# Reshaping a minibinder against a tRNA adenosine deaminase

A leucine at the very end of the target chain offers a hydrophobic handle in a site otherwise rich in aspartate and glutamate. The target is a tRNA adenosine deaminase from Streptosporangiales, possibly one domain of it, and the binder is a helical minibinder of 75 residues.

Target sequence: MSIFSAVFCRAADAWTGAETELDDATTIDDVADVMRDACGAAAEGTMVLVMEADDEWFAIVRVDDHSDPRVFLSDVRVVHENPVAALLLDSGEIDAPEEGEGSGQKPYPQPGGDFRLLDDLGTPASDLVSLTTSEGLLPGDVLADVAERAGFGDPLEALRL

Starting binder: SDEEKEAVVDERRSLTRQRNKLRKELRKALRKGEDASEIKAELDEVISQLKEVLAEYNANKPEHQAFLARKARQQ

Backbone model:
Amino acid sequence: MSIFSAVFCRAADAWTGAETELDDATTIDDVADVMRDACGAAAEGTMVLVMEADDEWFAIVRVDDHSDPRVFLSDVRVVHENPVAALLLDSGEIDAPEEGEGSGQKPYPQPGGDFRLLDDLGTPASDLVSLTTSEGLLPGDVLADVAERAGFGDPLEALRL
Amino acid sequence: SDEEKEAVVDERRSLTRQRNKLRKELRKALRKGEDASEIKAELDEVISQLKEVLAEYNANKPEHQAFLARKARQQ
Repeated sequence: MSIFSAVFCRAADAWTGAETELDDATTIDDVADVMRDACGAAAEGTMVLVMEADDEWFAIVRVDDHSDPRVFLSDVRVVHENPVAALLLDSGEIDAPEEGEGSGQKPYPQPGGDFRLLDDLGTPASDLVSLTTSEGLLPGDVLADVAERAGFGDPLEALRL
Repeated sequence: SDEEKEAVVDERRSLTRQRNKLRKELRKALRKGEDASEIKAELDEVISQLKEVLAEYNANKPEHQAFLARKARQQ
């Protein structure tokens, strides 16, 4: 499974974005380093990394300046199947689901992590959960909505297409 | 029809997978200094097709989302 990954950097109330790769990342701190390297001088502000995995799940990582990374995973069950998703467990904010939960019932997405990581970027925790668990919304649609609310909708669209 | 909606969603997912795979292959080829012209051409074609499918999906977005919600409840 291949993952689209991009970092968005806010400086002077404007967002810029760049596609990244996480193939060599082994810890959440490695992910934060990728974000800071991509943002350069803008790394003193807000940095948001998005991951989209074949329109099946998504994740968001946020770093503000030198703060600890905050993470959100749309469906924690994917940590059993995907090493990049499993990497997010290193943040300590996500509890891996029991093996039985992932194994046979019609799945609802089970979001995990810091549900408030986008509170000040236009997506309160209740909306983030509602969008993520809505049966009719694909991961790409949710990310587009979240990005638009935060102000990086146009850069995201340009990088995905 | 529901068959048409399913076909659009299936194609969107398929093209998204292809784009993600080809972007990864392109990055690997460029990192190794290999000729990436064929990969780039395939990626451009997939992106062109993905734009068309997304335009169709978005033109009838509420209907596609309602179809997906019905399908999820029936599964």

Every structure and binding outcome here is a computed prediction, not a measurement. Each mutant carries one substitution in the binder and is compared with the working design, the best so far, which stays the same unless a substitution is carried forward.

## 1. Arg19Met

Does the Arg19Met substitution tend to improve or spoil binding to the target?

Result: It is predicted to spoil it badly. Binder Arg19, on helix 1, forms a salt bridge with target Glu52. It also lies against target Arg160, despite their like charges, and hydrogen bonds to that residue's backbone. With methionine the binder has no reliable placement, which suggests that a long side chain without polar contacts is not enough.

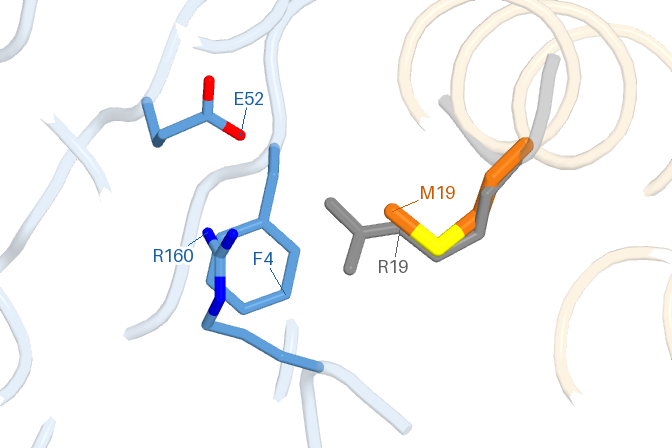
Arg19Met overlaid on the earlier pose, with the old side chain gray, the new one orange, and target Phe4, Glu52 and Arg160 blue. The close-ups each come from a single predicted structure, whose polar contacts are dashed; some don't hold up in repeat predictions, and the text doesn't count them.

## 2. Lys61Arg

Does Lys61Arg compromise recognition of the target?

Result: Yes, predicted recognition is severely compromised. Lys61, on binder helix 3, only grazes target Asp141, and arginine keeps its charge, yet no convincing complex emerges. So faint a contact does not explain the loss.

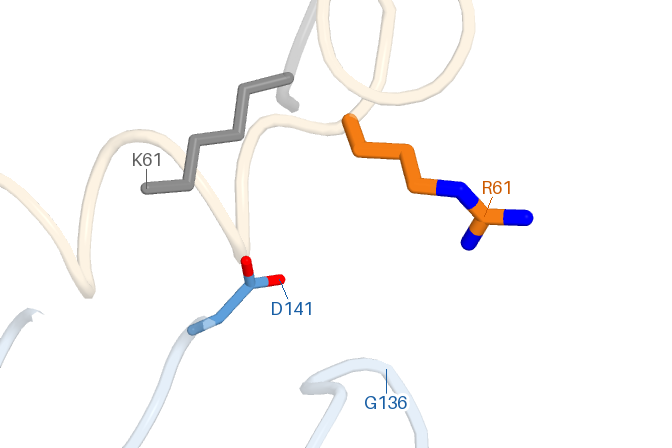
Lys61Arg overlaid on the earlier pose, near target Gly136 and Asp141.

## 3. Lys21Gln

Does Lys21Gln impair binding to the target?

Result: No, modelled binding is left about as it was. Lys21, on binder helix 1, hardly reaches target Ser2, whereas glutamine hydrogen bonds to it. The new bond may do little more than replace bonds to water, and the substitution is not kept.

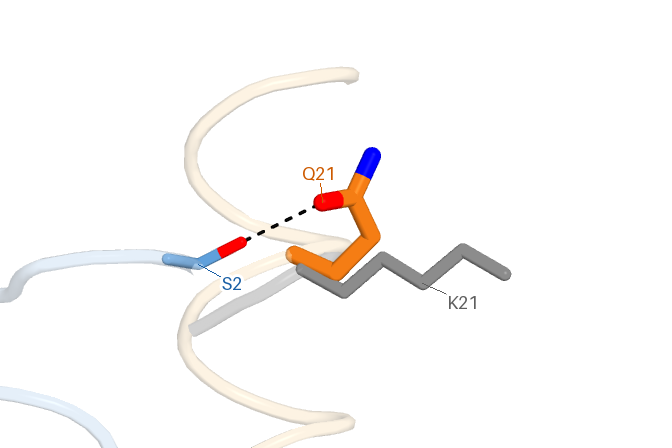
Lys21Gln beside target Ser2.

## 4. Arg23Gln

Does Arg23Gln weaken the interaction between binder and target?

Result: No, the interaction is predicted to tighten, and Gln23 is carried forward. On binder helix 1, glutamine turns a salt bridge with target Glu19 into a hydrogen bond, keeps the bond to the backbone of target Leu159, and no longer presses against target Arg160. Elsewhere, binder Thr16 gains packing with target Asp55, and binder Asn20 a hydrogen bond to target Glu52. Removing a bulky positive group beside the target's arginine may let the helix settle better.

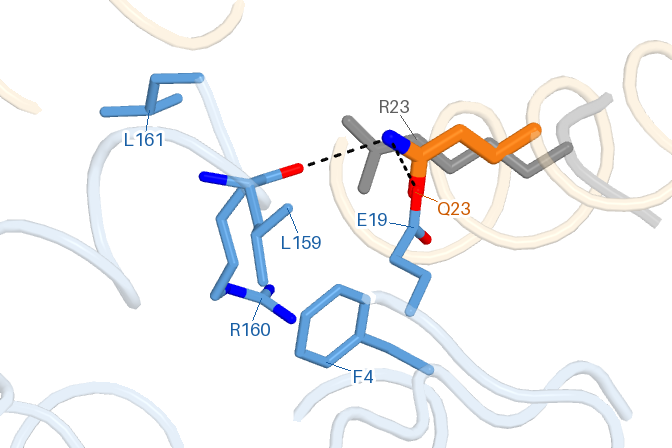
Arg23Gln among target Phe4, Glu19, Leu159, Arg160 and Leu161.

## 5. Ala72Met

What is the impact of Ala72Met on binding strength?

Result: Computed binding strength decreases sharply. Both side chains rest against target Glu135 from binder helix 3, but contacts change on helix 1. Target Asp55 loses binder Arg12 and Thr16 while gaining binder Arg13, and binder Arg17 loses its salt bridge to target Glu56. The extra bulk may disturb how the whole binder sits.

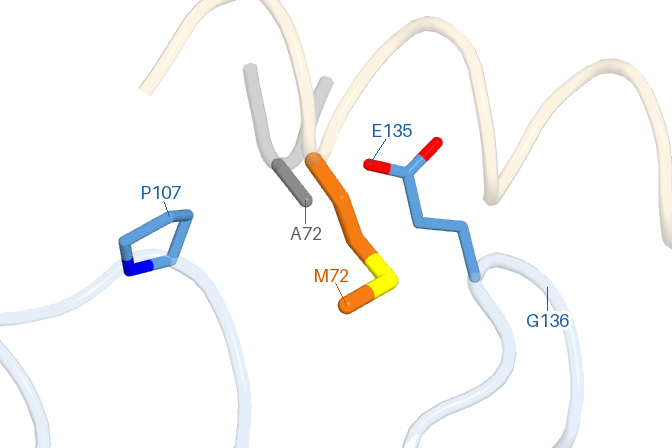
Ala72Met with target Pro107, Glu135 and Gly136.

## 6. Lys28Arg

Would the Lys28Arg substitution tend to improve binding or spoil it?

Result: It seems to do neither in the prediction, and it is not kept. Lys28, on binder helix 1, just brushes target Asp23, while arginine forms a salt bridge with it. An ion pair at the rim of an interface competes with water, which may be why this one adds so little.

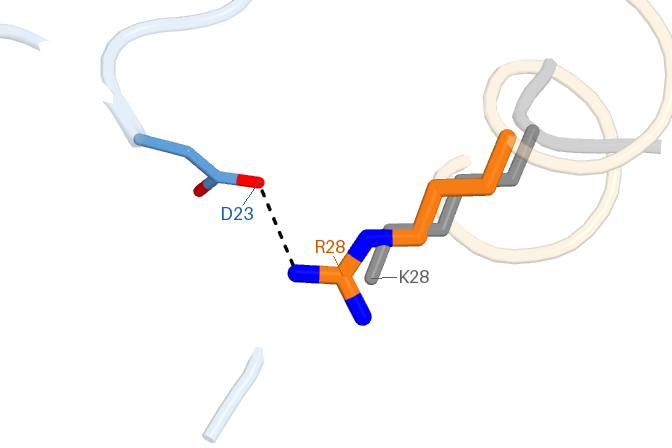
Lys28Arg beside target Asp23.

## 7. Gln65Glu

Does Gln65Glu compromise recognition of the target?

Result: Yes, modelled recognition suffers greatly. Gln65, on binder helix 3, lies against the target loop at Gly136 and Leu137. Glutamate holds no lasting contact, the binder shifts, and the contacts of helix 1 with target Asp54 and Asp55 are rearranged. Since the two side chains are similar in shape, the likely cause is a negative charge facing an acidic surface.

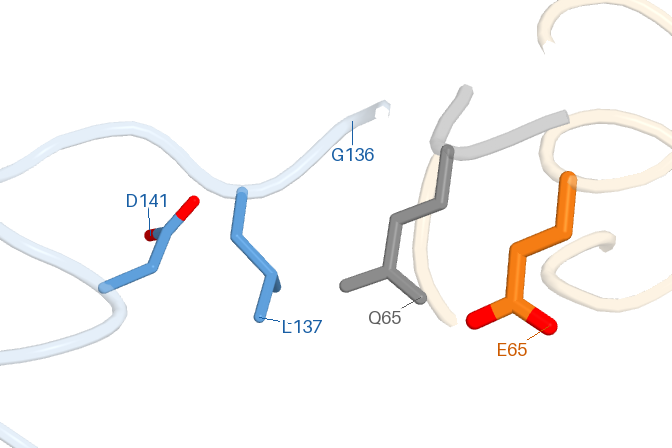
Gln65Glu with target Gly136, Leu137 and Asp141.

## 8. Arg12Tyr

Does Arg12Tyr impair binding to the target?

Result: Yes, binding is predicted to be heavily impaired. Arg12, on binder helix 1, forms salt bridges with target Asp55 and Asp141 and leans on target Leu138. The tyrosine mutant cannot be placed with confidence, probably because a neutral ring replaces neither ion pair.

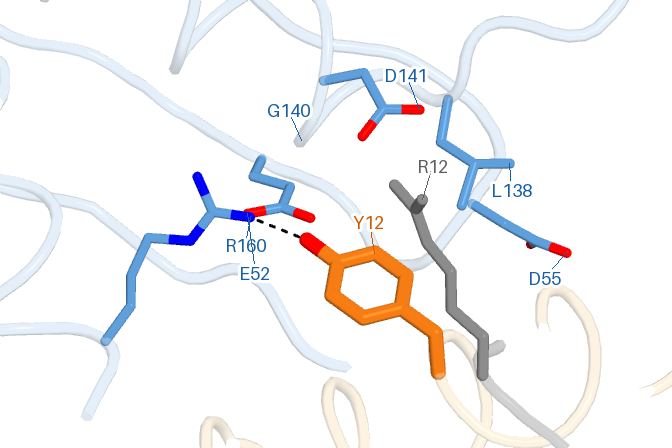
Arg12Tyr among target Glu52, Asp55, Leu138, Gly140, Asp141 and Arg160.

## 9. Arg13Tyr

Does Arg13Tyr weaken the interaction with the target?

Result: Yes, the computed interaction is far weaker. Arg13, on binder helix 1, only skims target Asp54, Asp55 and Leu138, yet tyrosine leaves the binding mode uncertain. Direct contacts explain little here, though a positive charge may attract the two aspartates even from a distance.

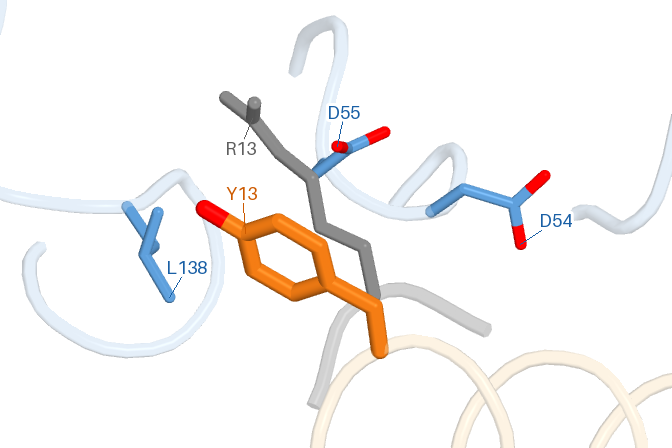
Arg13Tyr near target Asp54, Asp55 and Leu138.

## 10. Arg19Ile

How does Arg19Ile affect binding strength?

Result: Predicted binding strength falls steeply. In the working design, binder Arg19 lies against target Phe4 and Arg160 and hydrogen bonds to the target backbone at Leu159 and Arg160. Isoleucine, like methionine, yields no dependable complex. Neither side chain can donate a hydrogen bond, which may account for both losses.

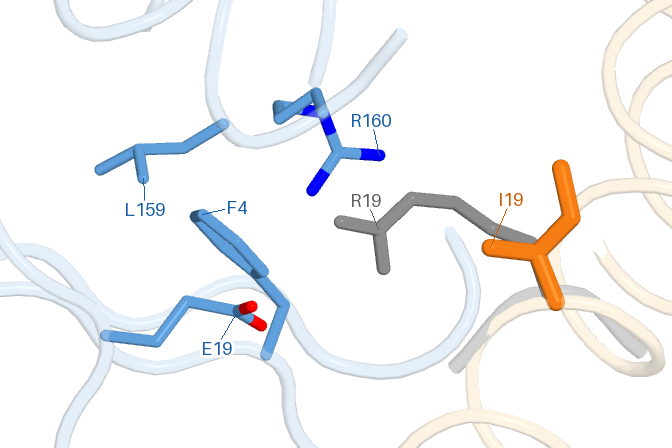
Arg19Ile overlaid on the earlier pose, with target Phe4, Glu19, Leu159 and Arg160.

## 11. Lys51Phe

Is the Lys51Phe substitution likely to improve or spoil binding?

Result: It is expected to spoil it severely. Lys51, on binder helix 2, runs alongside the target's terminal Leu161. Phenylalanine might seem a natural partner for leucine, but the mutant finds no settled position. A rigid, uncharged ring may suit this chain end less well than a flexible, positive side chain.

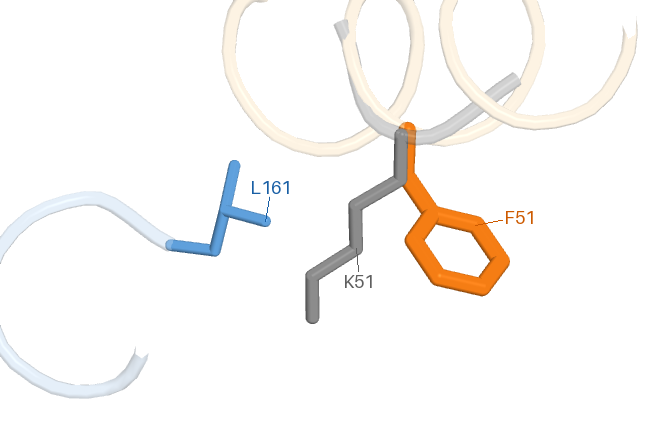
Lys51Phe overlaid on the earlier pose, beside target Leu161.

## 12. Arg12Glu

Does Arg12Glu compromise recognition of the target?

Result: Yes, predicted recognition is deeply compromised. Where binder Arg12 pairs with target Asp55 and Asp141, glutamate would add a third negative charge, and no trustworthy arrangement results. Together with the tyrosine mutant, this points to a need for positive charge here.

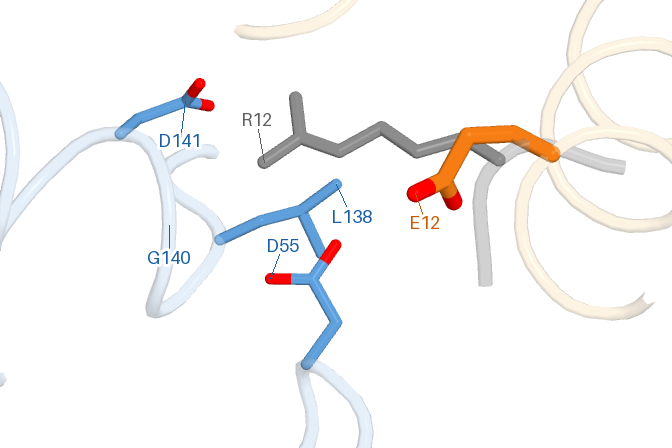
Arg12Glu overlaid on the earlier pose, with target Asp55, Leu138, Gly140 and Asp141.

## 13. Lys21Ile

Does Lys21Ile impair binding to the target?

Result: No, it improves modelled binding, and Ile21 joins Gln23 in the working design. Isoleucine, like lysine, makes only glancing contact with target Ser2, and binder Thr16 loses its packing with target Asp55. The contacts do not explain the gain. Charge removal alone seems insufficient too, since glutamine here makes no clear difference.

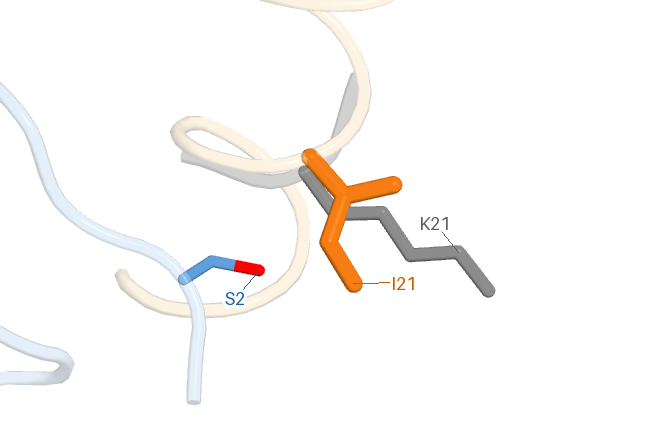
Lys21Ile beside target Ser2.

## 14. Ala69Arg

Does Ala69Arg weaken the interaction between binder and target?

Result: Yes, it greatly weakens the predicted interaction. Ala69, on binder helix 3, sits against target Glu135. Arginine touches the same residue but gains no salt bridge, despite its opposite charge. The contacts show no clear cause, although the position may have room only for a small side chain.

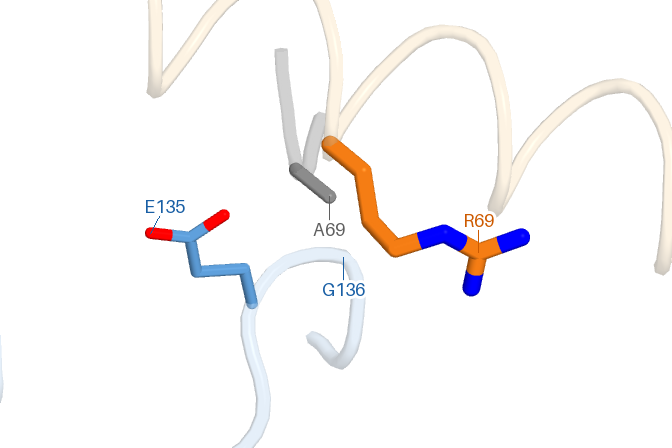
Ala69Arg with target Glu135 and Gly136.

## 15. Leu54Ile

What does Leu54Ile do to binding strength?

Result: Computed binding strength decreases. Leu54, on binder helix 2, nestles against target Leu161, while isoleucine keeps no consistent contact with the target. Binder Tyr57 also loses its hydrogen bond to target Asp141, and new contacts on helix 1 apparently do not compensate. Isoleucine branches closer to the backbone, which probably leaves its bulk short of the target leucine.

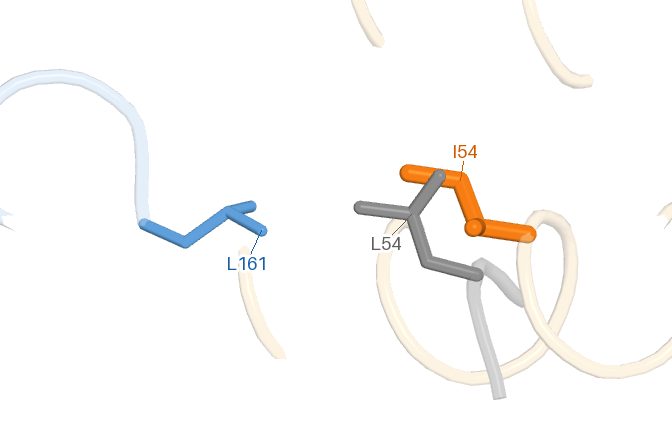
Leu54Ile beside target Leu161.

## 16. Lys51Arg

Does the Lys51Arg substitution tend to improve or spoil binding?

Result: It is predicted to improve it, and Arg51 is carried forward. Arginine preserves the packing of binder helix 2 against target Leu161 and adds a hydrogen bond to that residue's backbone. Its stem can cover the leucine while its charged tip donates the bond, a plausible source of the gain.

Changes on helix 1 may also contribute. Binder Arg13 takes over from Arg12 in the salt bridge to target Asp55, binder Arg19 gains packing with target Phe4, and binder Thr16 and Arg17 lose theirs with target Asp54.

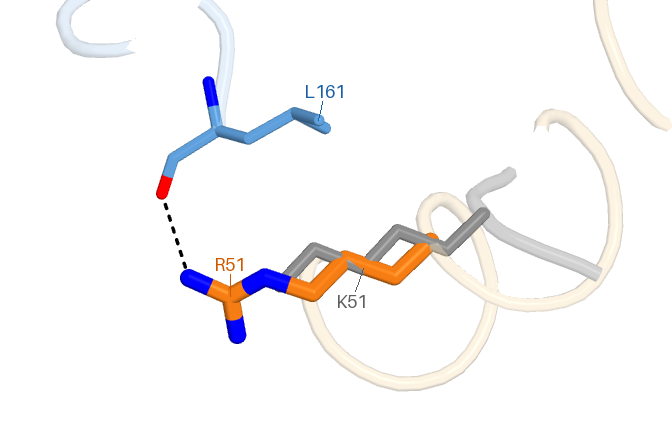
Lys51Arg beside target Leu161.

## 17. Arg27Glu

Does Arg27Glu compromise recognition of the target?

Result: Yes, recognition is expected to be far poorer. Arg27, on binder helix 1, lies across target Glu19 and Glu21 and forms salt bridges with both. Reversing its charge leaves no credible bound structure, most likely because attraction becomes repulsion.

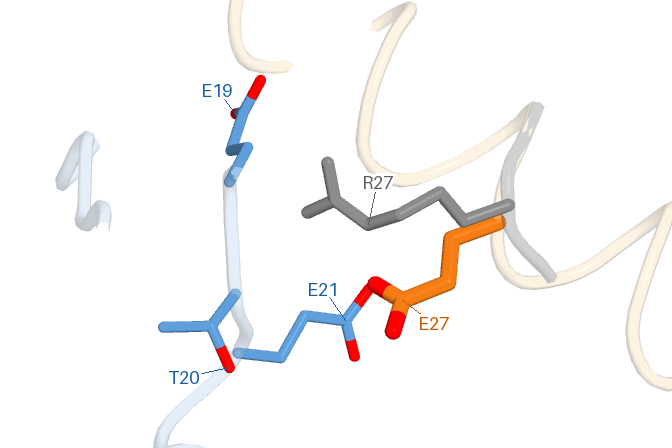
Arg27Glu overlaid on the earlier pose, with target Glu19, Thr20 and Glu21.

## 18. Ile47Leu

Does Ile47Leu impair binding to the target?

Result: Yes, modelled binding is strongly impaired. Both isomers touch target Leu161 from binder helix 2. However, binder Arg19 loses its contacts with target Phe4, Glu19 and Leu159 and sits near the like charge of target Arg160, while binder Gln23 picks up the Leu159 backbone bond. A small change of shape may thus unsettle the neighbouring polar network.

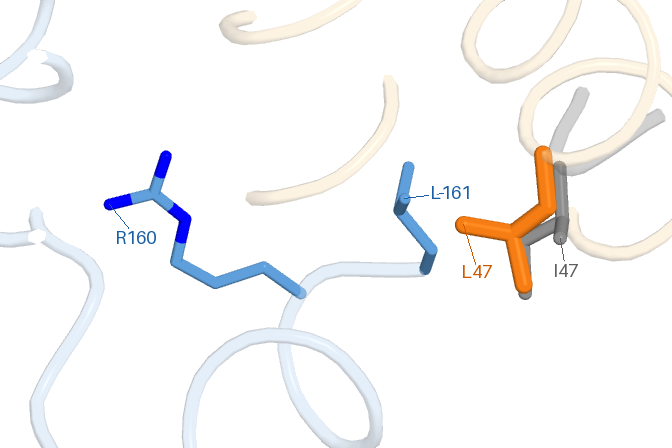
Ile47Leu with target Arg160 and Leu161.

## 19. Leu54Ser

Does Leu54Ser weaken the interaction with the target?

Result: Yes, the predicted interaction is much weaker. Serine gives up the contact of binder Leu54 with target Leu161, and the binder adopts a different pose. Being small and polar, serine probably removes hydrophobic bulk that isoleucine at least retains.

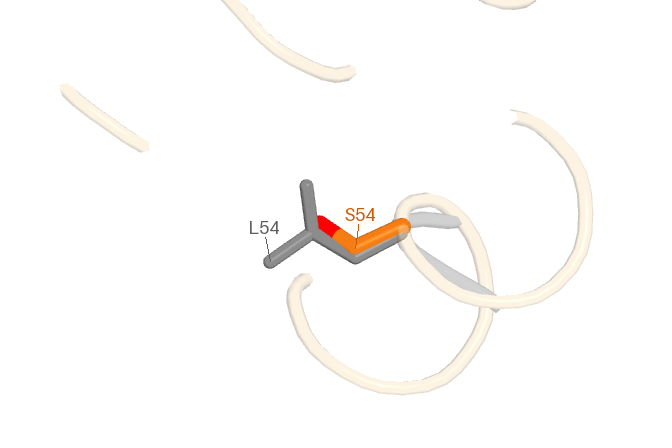
Leu54Ser with the old binder overlaid on the new pose, and no target residue near enough to draw.

## Which design comes out best?

The best design combines Lys21Ile, Arg23Gln and Lys51Arg. It is predicted to bind far better than the starting binder, and its interface is modelled with confidence.

Final binder: SDEEKEAVVDERRSLTRQRNILQKELRKALRKGEDASEIKAELDEVISQLREVLAEYNANKPEHQAFLARKARQQ

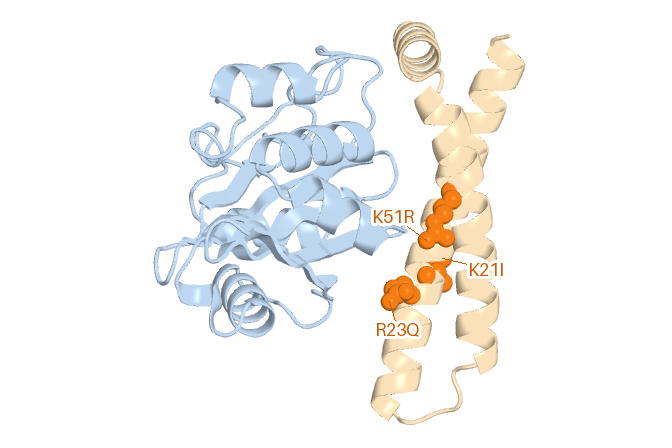
The final complex, with the target pale blue, the binder pale orange and the substituted side chains as orange spheres.

## What does this target want from a binder?

The predictions favor positive side chains facing the target's acidic residues. On binder helix 1, Arg12 pairs with target Asp141, Arg13 with Asp55, Arg17 with Asp54, Lys24 with Asp23, Arg27 with Glu19 and Glu21, and Arg31 with Glu21. Binder Arg19 links target Phe4, Glu19 and the backbone near the chain end, while binder Asn20 meets target Ser2 and Phe4. Positive charge is not preferred everywhere: isoleucine is favored at binder position 21 and glutamine at 23, though neither holds a steady contact in the final complex.

Around target Leu161, the predictions favor a closely fitted hydrophobic cradle of binder Ile47, Leu50 and Leu54, with Arg51 adding a bond to the target backbone. Along the target stretch from Glu135 to Asp141, they favor neutral Gln65 and small Ala69 and Ala72 on the binder, alongside contacts from its Tyr57, Leu68 and Arg73.

They disfavor glutamate at binder positions 12, 27 and 65, aromatic rings at 12, 13 and 51, hydrophobic replacements at 19, serine at 54, and bulk at 69 and 72. Even conservative exchanges call for care, since Ile47Leu, Leu54Ile and Lys61Arg all reduce predicted binding.